# Binder mutations against a Hypocreales DUF218 domain-containing protein

An arginine in a target loop stood out at this site, contacted by several parts of the starting design, a helical minibinder of 68 residues. The target was a DUF218 domain-containing protein from Hypocreales, possibly a single domain of it. All structures and binding effects described here were computed, not measured.

Target sequence: MAPSHLIIVCCHGVWLGGPTLGQDESEWLIADFQRGETPTFVQHIKAGVDALAQNCSGSVLVFSGGPTRKESRISEAAGYKDIAAQNNYWELLQEEDINNAVLLEERALDSYHNVLFSLTLFYSHFKRWPAHITIVSHGFKKERLVDGHCAAIGFPLGRATFIGIDPPGMAASSKDQDKEEAMKGSALAMGEWKDDPHGREESLAGKRAKRNPWSVWQGVFPSEDDDRGGLVIKMENGSEVIDEEAARPW

Starting binder sequence: MRERRERLFRKFLRAYERDPGDGNAFYMLRQAADLDPELRDEILDELIRVAEAADPETYRAAKSFRRR

The two are predicted to dock like this:
């Protein structure tokens, strides 16, 4: 039976490997403001695996994030899956489930595309759109991911579930200067997405361009040859984007 | 059809063989493997072969794609 539930783990950094399986930040390529967050990344991975384990036959787990760092060819998604695999998926999955229901979305360069590219990857793989999506990320990104990105993409919010897990250093008692700056940056980013819900303007598009050192394909679907499942696509400034005014096929 | 998927695989493999630093071809081959269980092992074998000749970082990344 084809799955109907898409679980999206939004990736936040590139894991280089190491004996702590992602707990120690020395194993990662991350920004300074993400200091202390890497154990939370591992919690997101496990939360995605937990969600898949609740209904393996009906669900697909997608790790979403491209190769955003020039220092490594490994995508954020590949690193996240590798952490799960080296943890033996916390004994929650059988080999058949892993082979059939754990996928990598390795093109996304921001949170909007974590959602959009996971949807189009799902369609390309199963030739149907998911009836429900679950998004796993930092708790403080809920408004951006659900009220912003899902709404802009046109995926019904009543069919979206959010699992948010925040880093320990985000508590009000934190005196870490980098965490204060991270929250300021998050608020500014939310403002930009409100003004530019599809990320097409210079600021957000420019940020994606800087995160694409490996020139990963950024069309709406994984391949130009993909059946689009009724999703209407247009060209804007030389780039494929969804046609936000067209009816959605889901 | 299987013939179309094989043609697409061969197209990106040729592009990757011509330029092992081609990020588009590299990740398109990865995507092709994810979308085609019947061809997955063959695609990854070819990806890893070309990546081994490219550089150690690319080879390491390509080998990691085999892990399920």

That arginine, R73, shared its loop with S72, I74 and S75. The target also presented strand residues L103 and L104, nearby E106 and R107, and a loop stretch from W214 to W217. The binder met this surface mainly through helix 2, helix 4 and its tail.

## 1. D34Q

The D34Q variant's predicted affinity for the target was far higher than that of the starting design. In binder helix 2, D34 had hydrogen bonded through its backbone to target H125, but held a negative charge near target E106. Glutamine instead rested against target L103 and L104 and hydrogen bonded to the L104 backbone.

Relief of charge repulsion, with a better fit to the strand, probably outweighed the contacts lost between binder D22 and target R73 and between binder R30 and target E106, where only packing was affected. This variant became the running best.

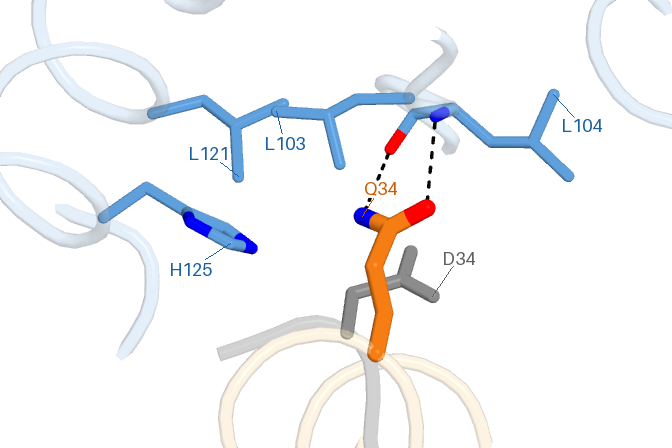
D34Q beside target L103, L104, L121 and H125, with the old side chain gray, the new one orange and target residues blue. Dashes in these pictures mark polar contacts in a single prediction; the discussion ignores those that don't recur across predictions.

## 2. G21I and Y27R

Built from the running best, the variant with G21I and Y27R was predicted to be much the weaker binder. Binder G21, in the loop before helix 2, had grazed target R73 and W214. Binder Y27 had lain against target P67, R73, S75, E106 and V216, hydrogen bonding to the backbone of R73 and S75.

The variant could not be placed reliably, so its contacts were unknown. Bulk in place of a flexible glycine, or a positive charge near target R73, could have been responsible. Neither mutation was kept.

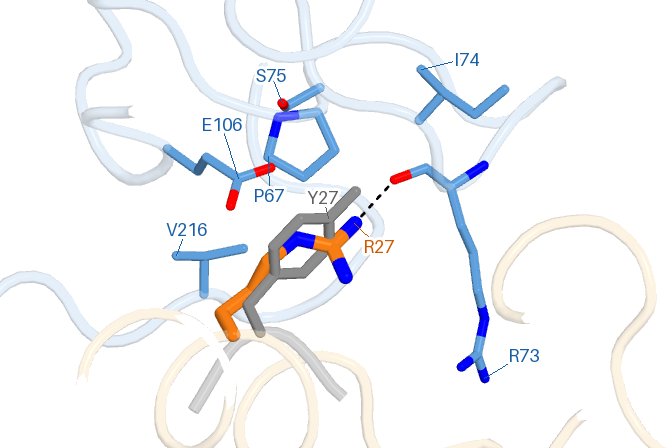
Y27R with target P67, R73, I74, S75, E106 and V216.

## 3. F26E and R68V

Benchmarked against the running best, the variant with F26E and R68V ranked far lower for computed binding. In binder helix 2, F26 had leaned on target R73, while the binder's terminal R68 had hydrogen bonded with target Y89 and N99. Neither replacement held a lasting contact, and binder N24 no longer packed against target W217.

An aromatic ring can lie along an arginine side chain, and glutamate apparently did not substitute despite its complementary charge. The two mutations were not separated, and both were discarded.

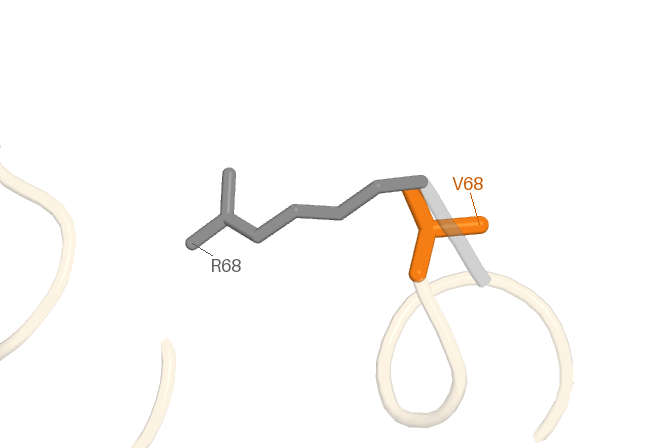
R68V, with the old binder laid onto the new pose.

## 4. G21I and Q34L

Predicted binding with G21I and Q34L worsened sharply. Binder I21 made a backbone hydrogen bond to target R73. Binder L34 still touched target L104, but gave up glutamine's hydrogen bond there and its contact with target L103. Along helix 2, binder N24 and Q31 lost hydrogen bonds to the target backbone at W217 and P222.

G21I had now appeared in two large losses, making it a suspect, although it was never tested alone. The running best stood.

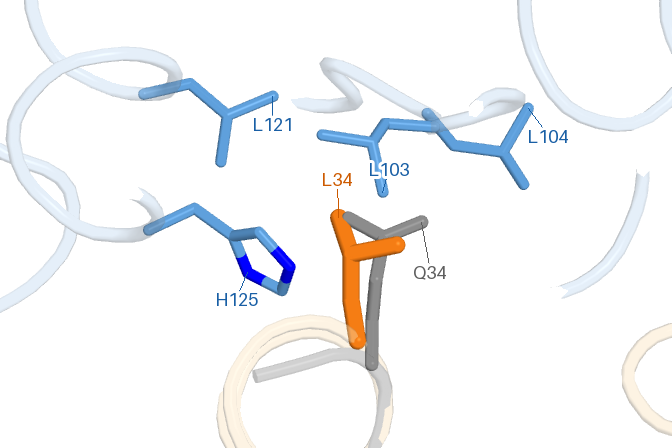
Q34L with target L103, L104, L121 and H125.

## 5. Y16F and D36Y

The modelled effect of Y16F and D36Y on binding was positive. Position 16, in binder helix 1, only brushed target R73 with either ring. Binder loop residue D36 had lacked a stable contact, and tyrosine just reached target S223.

Elsewhere, binder G21, T58 and A61 gained contacts with target R73, while binder Y27 lost its packing there and Q34 its packing against target L104. The slight contacts at the mutated positions did not explain the gain. Both mutations were carried forward.

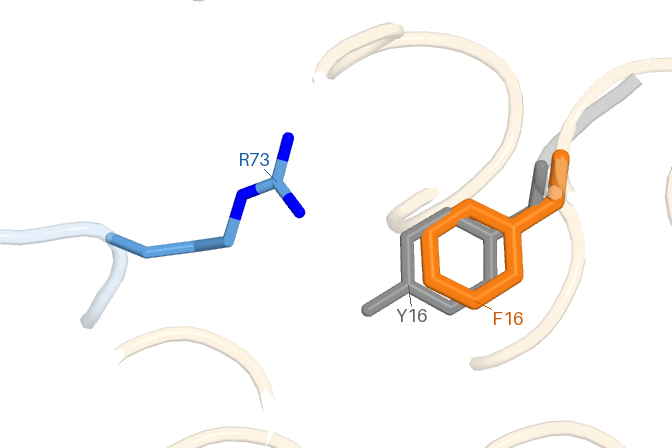
Y16F with target R73.

## 6. Y27F and R68E

With Y27F and R68E, predicted affinity seemed about the same as that of the running best. Lacking a hydroxyl, binder F27 lost the hydrogen bonds to the target backbone at R73 and S75, but its ring sat against target P67, R73, E106 and V216. At the binder's end, E68 exchanged the arginine's contacts for a salt bridge with target K81.

The tail thus appeared able to absorb a charge reversal by changing partners. Neither mutation was adopted.

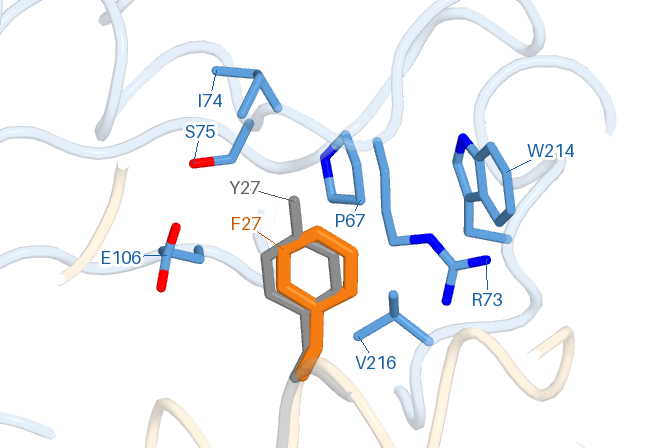
Y27F among target P67, R73, S75, E106 and V216.

## 7. Y27F

The variant carrying Y27F alone was computed to be neither a stronger nor a weaker binder than the running best. Again the ring kept most of its neighbors, and packed against target R73 instead of S75. Binder N24 gained contact with target V216, while binder G21 lost its backbone hydrogen bond to target R73.

Tyrosine's hydrogen bonds therefore seemed dispensable, or were offset by the new packing. Y27 stayed.

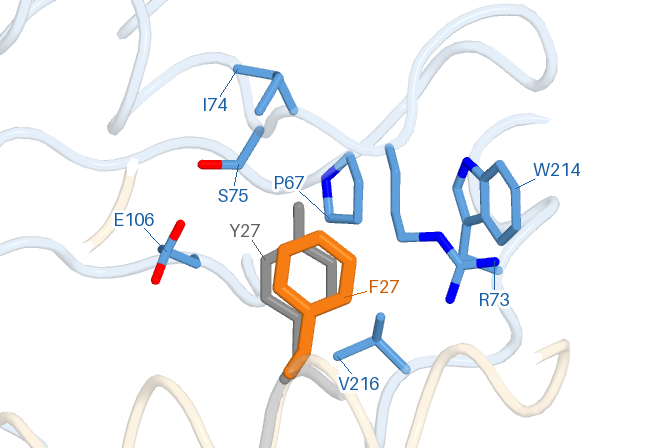
Y27F with target P67, R73, I74, S75, E106, W214 and V216.

## 8. F12K and Y27N

Against the running best, the variant with F12K and Y27N ranked about equally for predicted binding. Position 12, in binder helix 1, skimmed target E224 before and after. Binder N27 lost much of the ring's packing, but still touched target V216 and hydrogen bonded to the backbone of target E106. Binder D22 and Q34 regained contacts with target R73 and L104, respectively.

A ring at position 27 was apparently not essential, perhaps because these contacts compensated. The running best was unchanged.

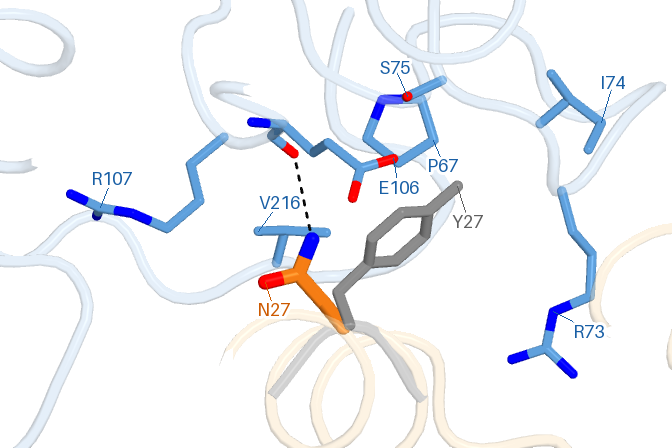
Y27N with target P67, R73, S75, E106, R107 and V216.

## 9. L35W

Modelled binding with L35W held about level. At the end of binder helix 2, leucine had contacted target S124 and H125. Tryptophan spread across target R107, L121, S124 and P222, but binder Q31 stopped packing against P222, and binder K11 lost a salt bridge to target E224.

The larger side chain seemed to redistribute contacts without net benefit, and L35 was retained.

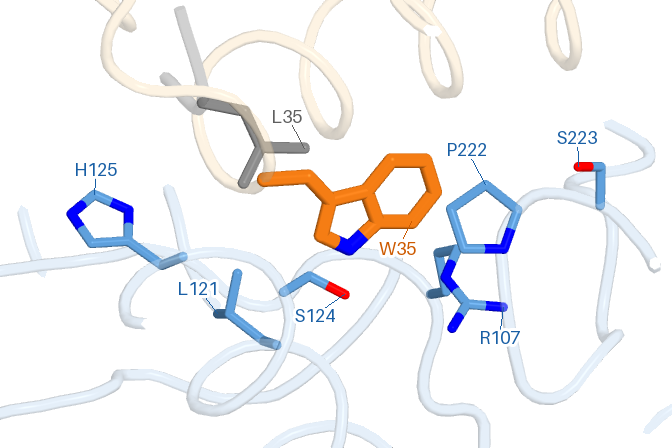
L35W with target R107, L121, S124, H125, P222 and S223.

## 10. E57D and S64L

E57D and S64L together had a positive effect on predicted binding. In binder helix 4, E57 had only fringed target S72 and R73. The shorter aspartate nestled against S72 and hydrogen bonded to it and to the R73 backbone. In the binder's tail, S64 had scarcely reached target I74 and D82, whereas leucine settled against I74. Neighboring binder F65 gained contact with target A78, although binder G21 and T58 lost contacts with target R73.

A short acceptor beside a polar loop and a nonpolar side chain beside isoleucine were both plausible contributors, and neither was isolated. Both entered the running best.

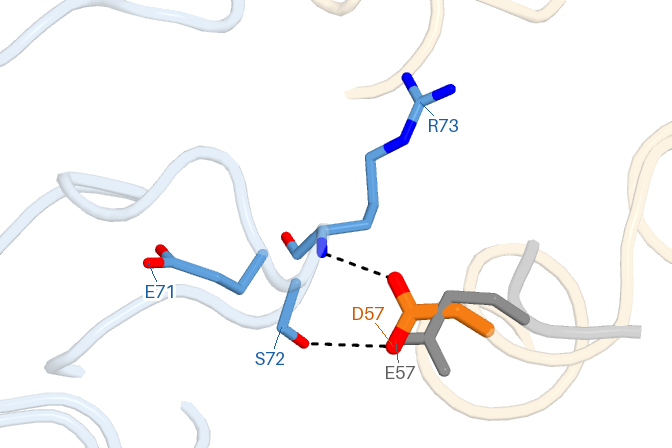
E57D with target E71, S72 and R73.

## 11. Y27E and F65E

The variant with Y27E and F65E had a far lower predicted affinity than the running best. Binder Y27 had occupied the patch formed by target P67, S75, E106 and V216, and binder F65 had covered target A78, K81, D82 and L104. No dependable arrangement emerged for the new complex.

Judging from the old contacts, each glutamate would have removed a packing surface and brought negative charge toward a target acid, E106 or D82. Either could have caused the loss, and both were dropped.

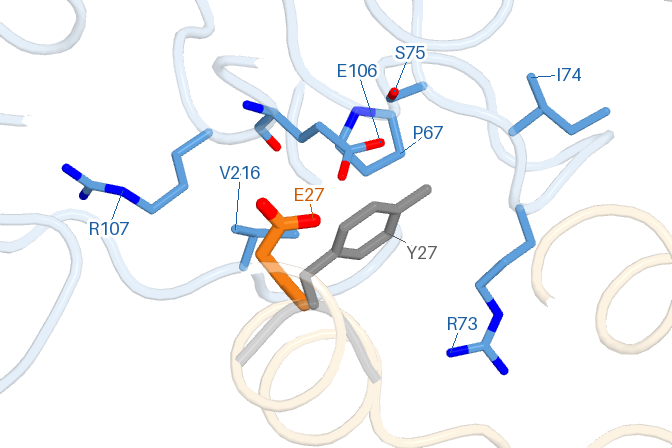
Y27E, with the variant laid onto the earlier design's pose, near target P67, R73, S75, E106 and V216.

## 12. R4K and G23I

Made from the running best, the variant with R4K and G23I was expected to be a far weaker binder. In binder helix 1, R4 had formed a salt bridge with target D226, while lysine merely grazed target D225. In helix 2, binder I23 pressed against target R73 and W214, which glycine had hardly touched.

Around it, backbone hydrogen bonds from binder P20 to target R73 and from binder N24 to target W214 disappeared, as did binder Y27's packing against target V216. Isoleucine may have wedged apart a close approach, though the lost salt bridge could also have mattered. Neither mutation was kept.

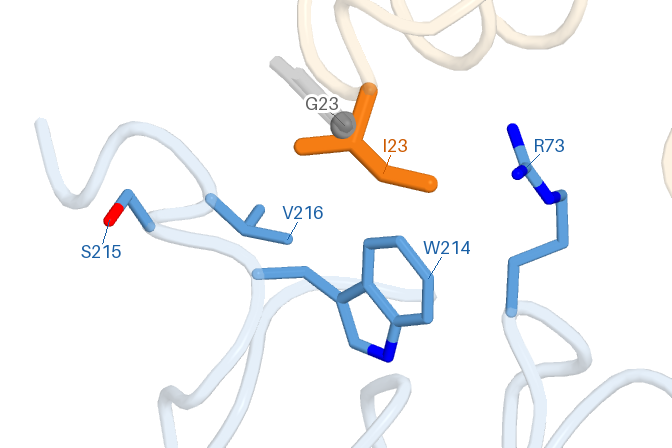
G23I with target R73, W214, S215 and V216.

## 13. Y27H and A61M

Compared with the running best, the variant with Y27H and A61M ranked lower for modelled binding. Binder H27 kept contact with target P67 and V216, but lost tyrosine's other packing and its hydrogen bonds. In helix 4, binder M61 extended beyond alanine's partners, target R73 and I74, to S75 and A78.

Since asparagine had been tolerated at position 27, reduced packing there was not a sufficient explanation. Methionine may have crowded the target loop, but the cause remained unresolved. Both mutations were set aside.

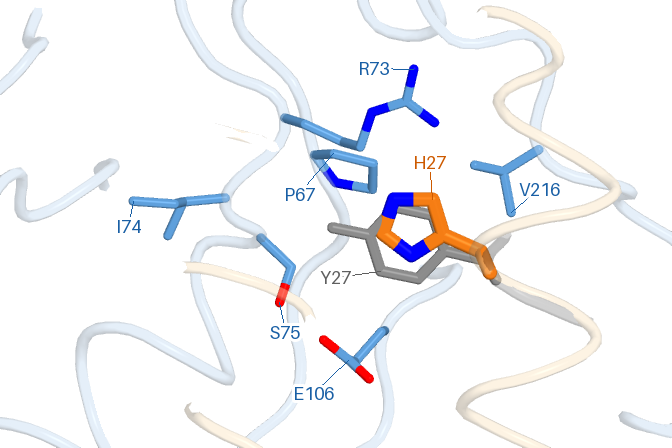
Y27H with target P67, R73, I74, S75, E106 and V216.

## 14. N24Q and R68S

Computed binding with N24Q and R68S held roughly steady. In binder helix 2, Q24 preserved the backbone-to-backbone hydrogen bond with target W214 and the packing against target W217, but not the hydrogen bond to the W217 backbone. Binder R68 had rested on target N99, which serine only brushed.

A main-chain bond can survive a change of side chain, which may explain the tolerance at position 24. The running best remained in place.

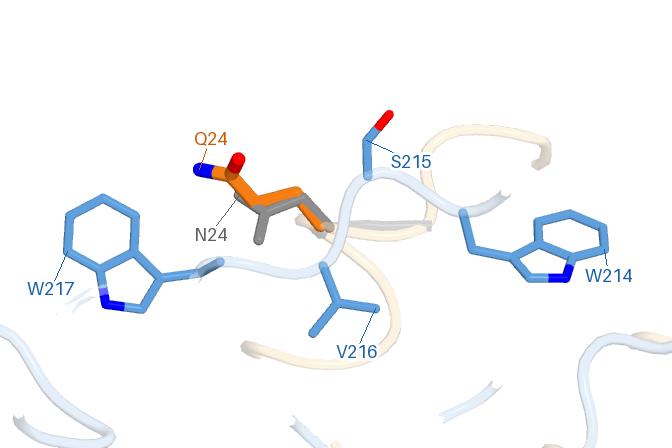
N24Q with target W214, S215, V216 and W217.

## 15. Y27F

The predicted effect of Y27F on binding, now alongside D57 and L64, was essentially neutral. Binder F27 again lay against target P67, R73, E106 and V216 without tyrosine's hydrogen bonds, and binder R30 gained packing against target E106.

This supported the inference that the hydroxyl offered little net advantage. The mutation was not carried forward.

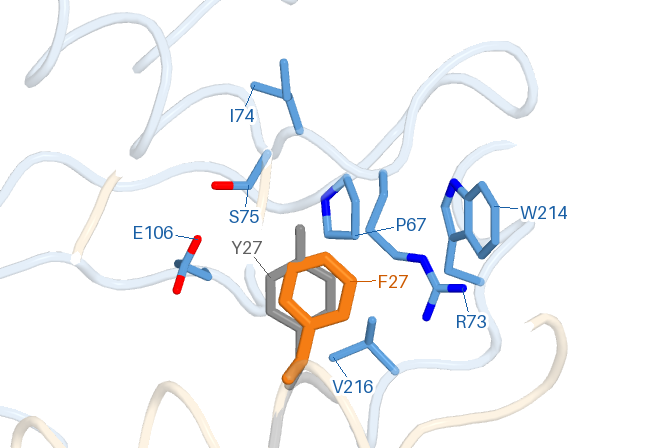
Y27F beside target P67, R73, S75, E106, W214 and V216.

## 16. R4H and Q34F

The computed affinity of the variant with R4H and Q34F was about the same as that of the running best. Binder H4 lost the salt bridge to target D226 and only skimmed target E224. Binder F34 lay against target L104, replacing glutamine's contact with target L103 and its hydrogen bond to the L104 backbone.

Neither polar interaction appeared essential, suggesting that D34Q had helped largely by removing a negative charge. Neither mutation was adopted.

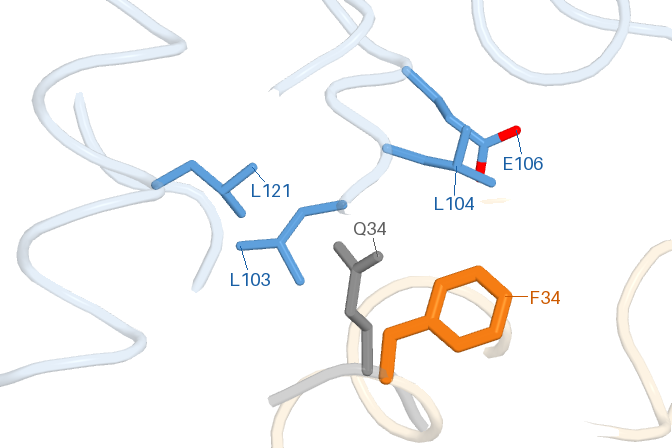
Q34F with target L103, L104, E106 and L121.

## The overall best and what the target favored

The overall best was variant 10, which carried Y16F, D34Q, D36Y, E57D and S64L. It ranked far above the start for predicted binding, and its interface was modelled with confidence.

Final binder sequence: MRERRERLFRKFLRAFERDPGDGNAFYMLRQAAQLYPELRDEILDELIRVAEAADPDTYRAAKLFRRR

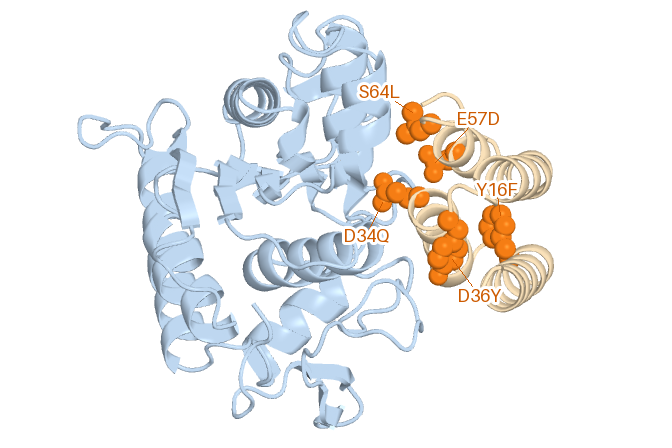
The whole final complex, with the target pale blue, the binder pale orange and side chains that differ from the start as orange spheres.

Binder helix 2 carried much of the interface. N24 and M28 met target W217, F26 lay on target R73, R30 paired with target E106, and Q31 and L35 reached target P222. The clearest predicted preference was for an uncharged residue at binder position 34, with glutamine or phenylalanine serving. Binder position 27 accepted tyrosine, phenylalanine or asparagine, and enlarging L35 to tryptophan brought no gain.

In helix 4 and the tail, the predictions favored a short hydrogen-bond acceptor at binder position 57 together with a nonpolar residue at 64, facing target S72 and I74. Binder A61 and F65 completed that patch, while position 68 tolerated glutamate or serine.

The predictions argued most directly against aspartate at binder position 34, near target E106. On the less certain evidence of paired mutations, they also favored avoiding bulk at binder G21, G23 and A61, and avoiding charged replacements for the rings of F26, Y27 and F65.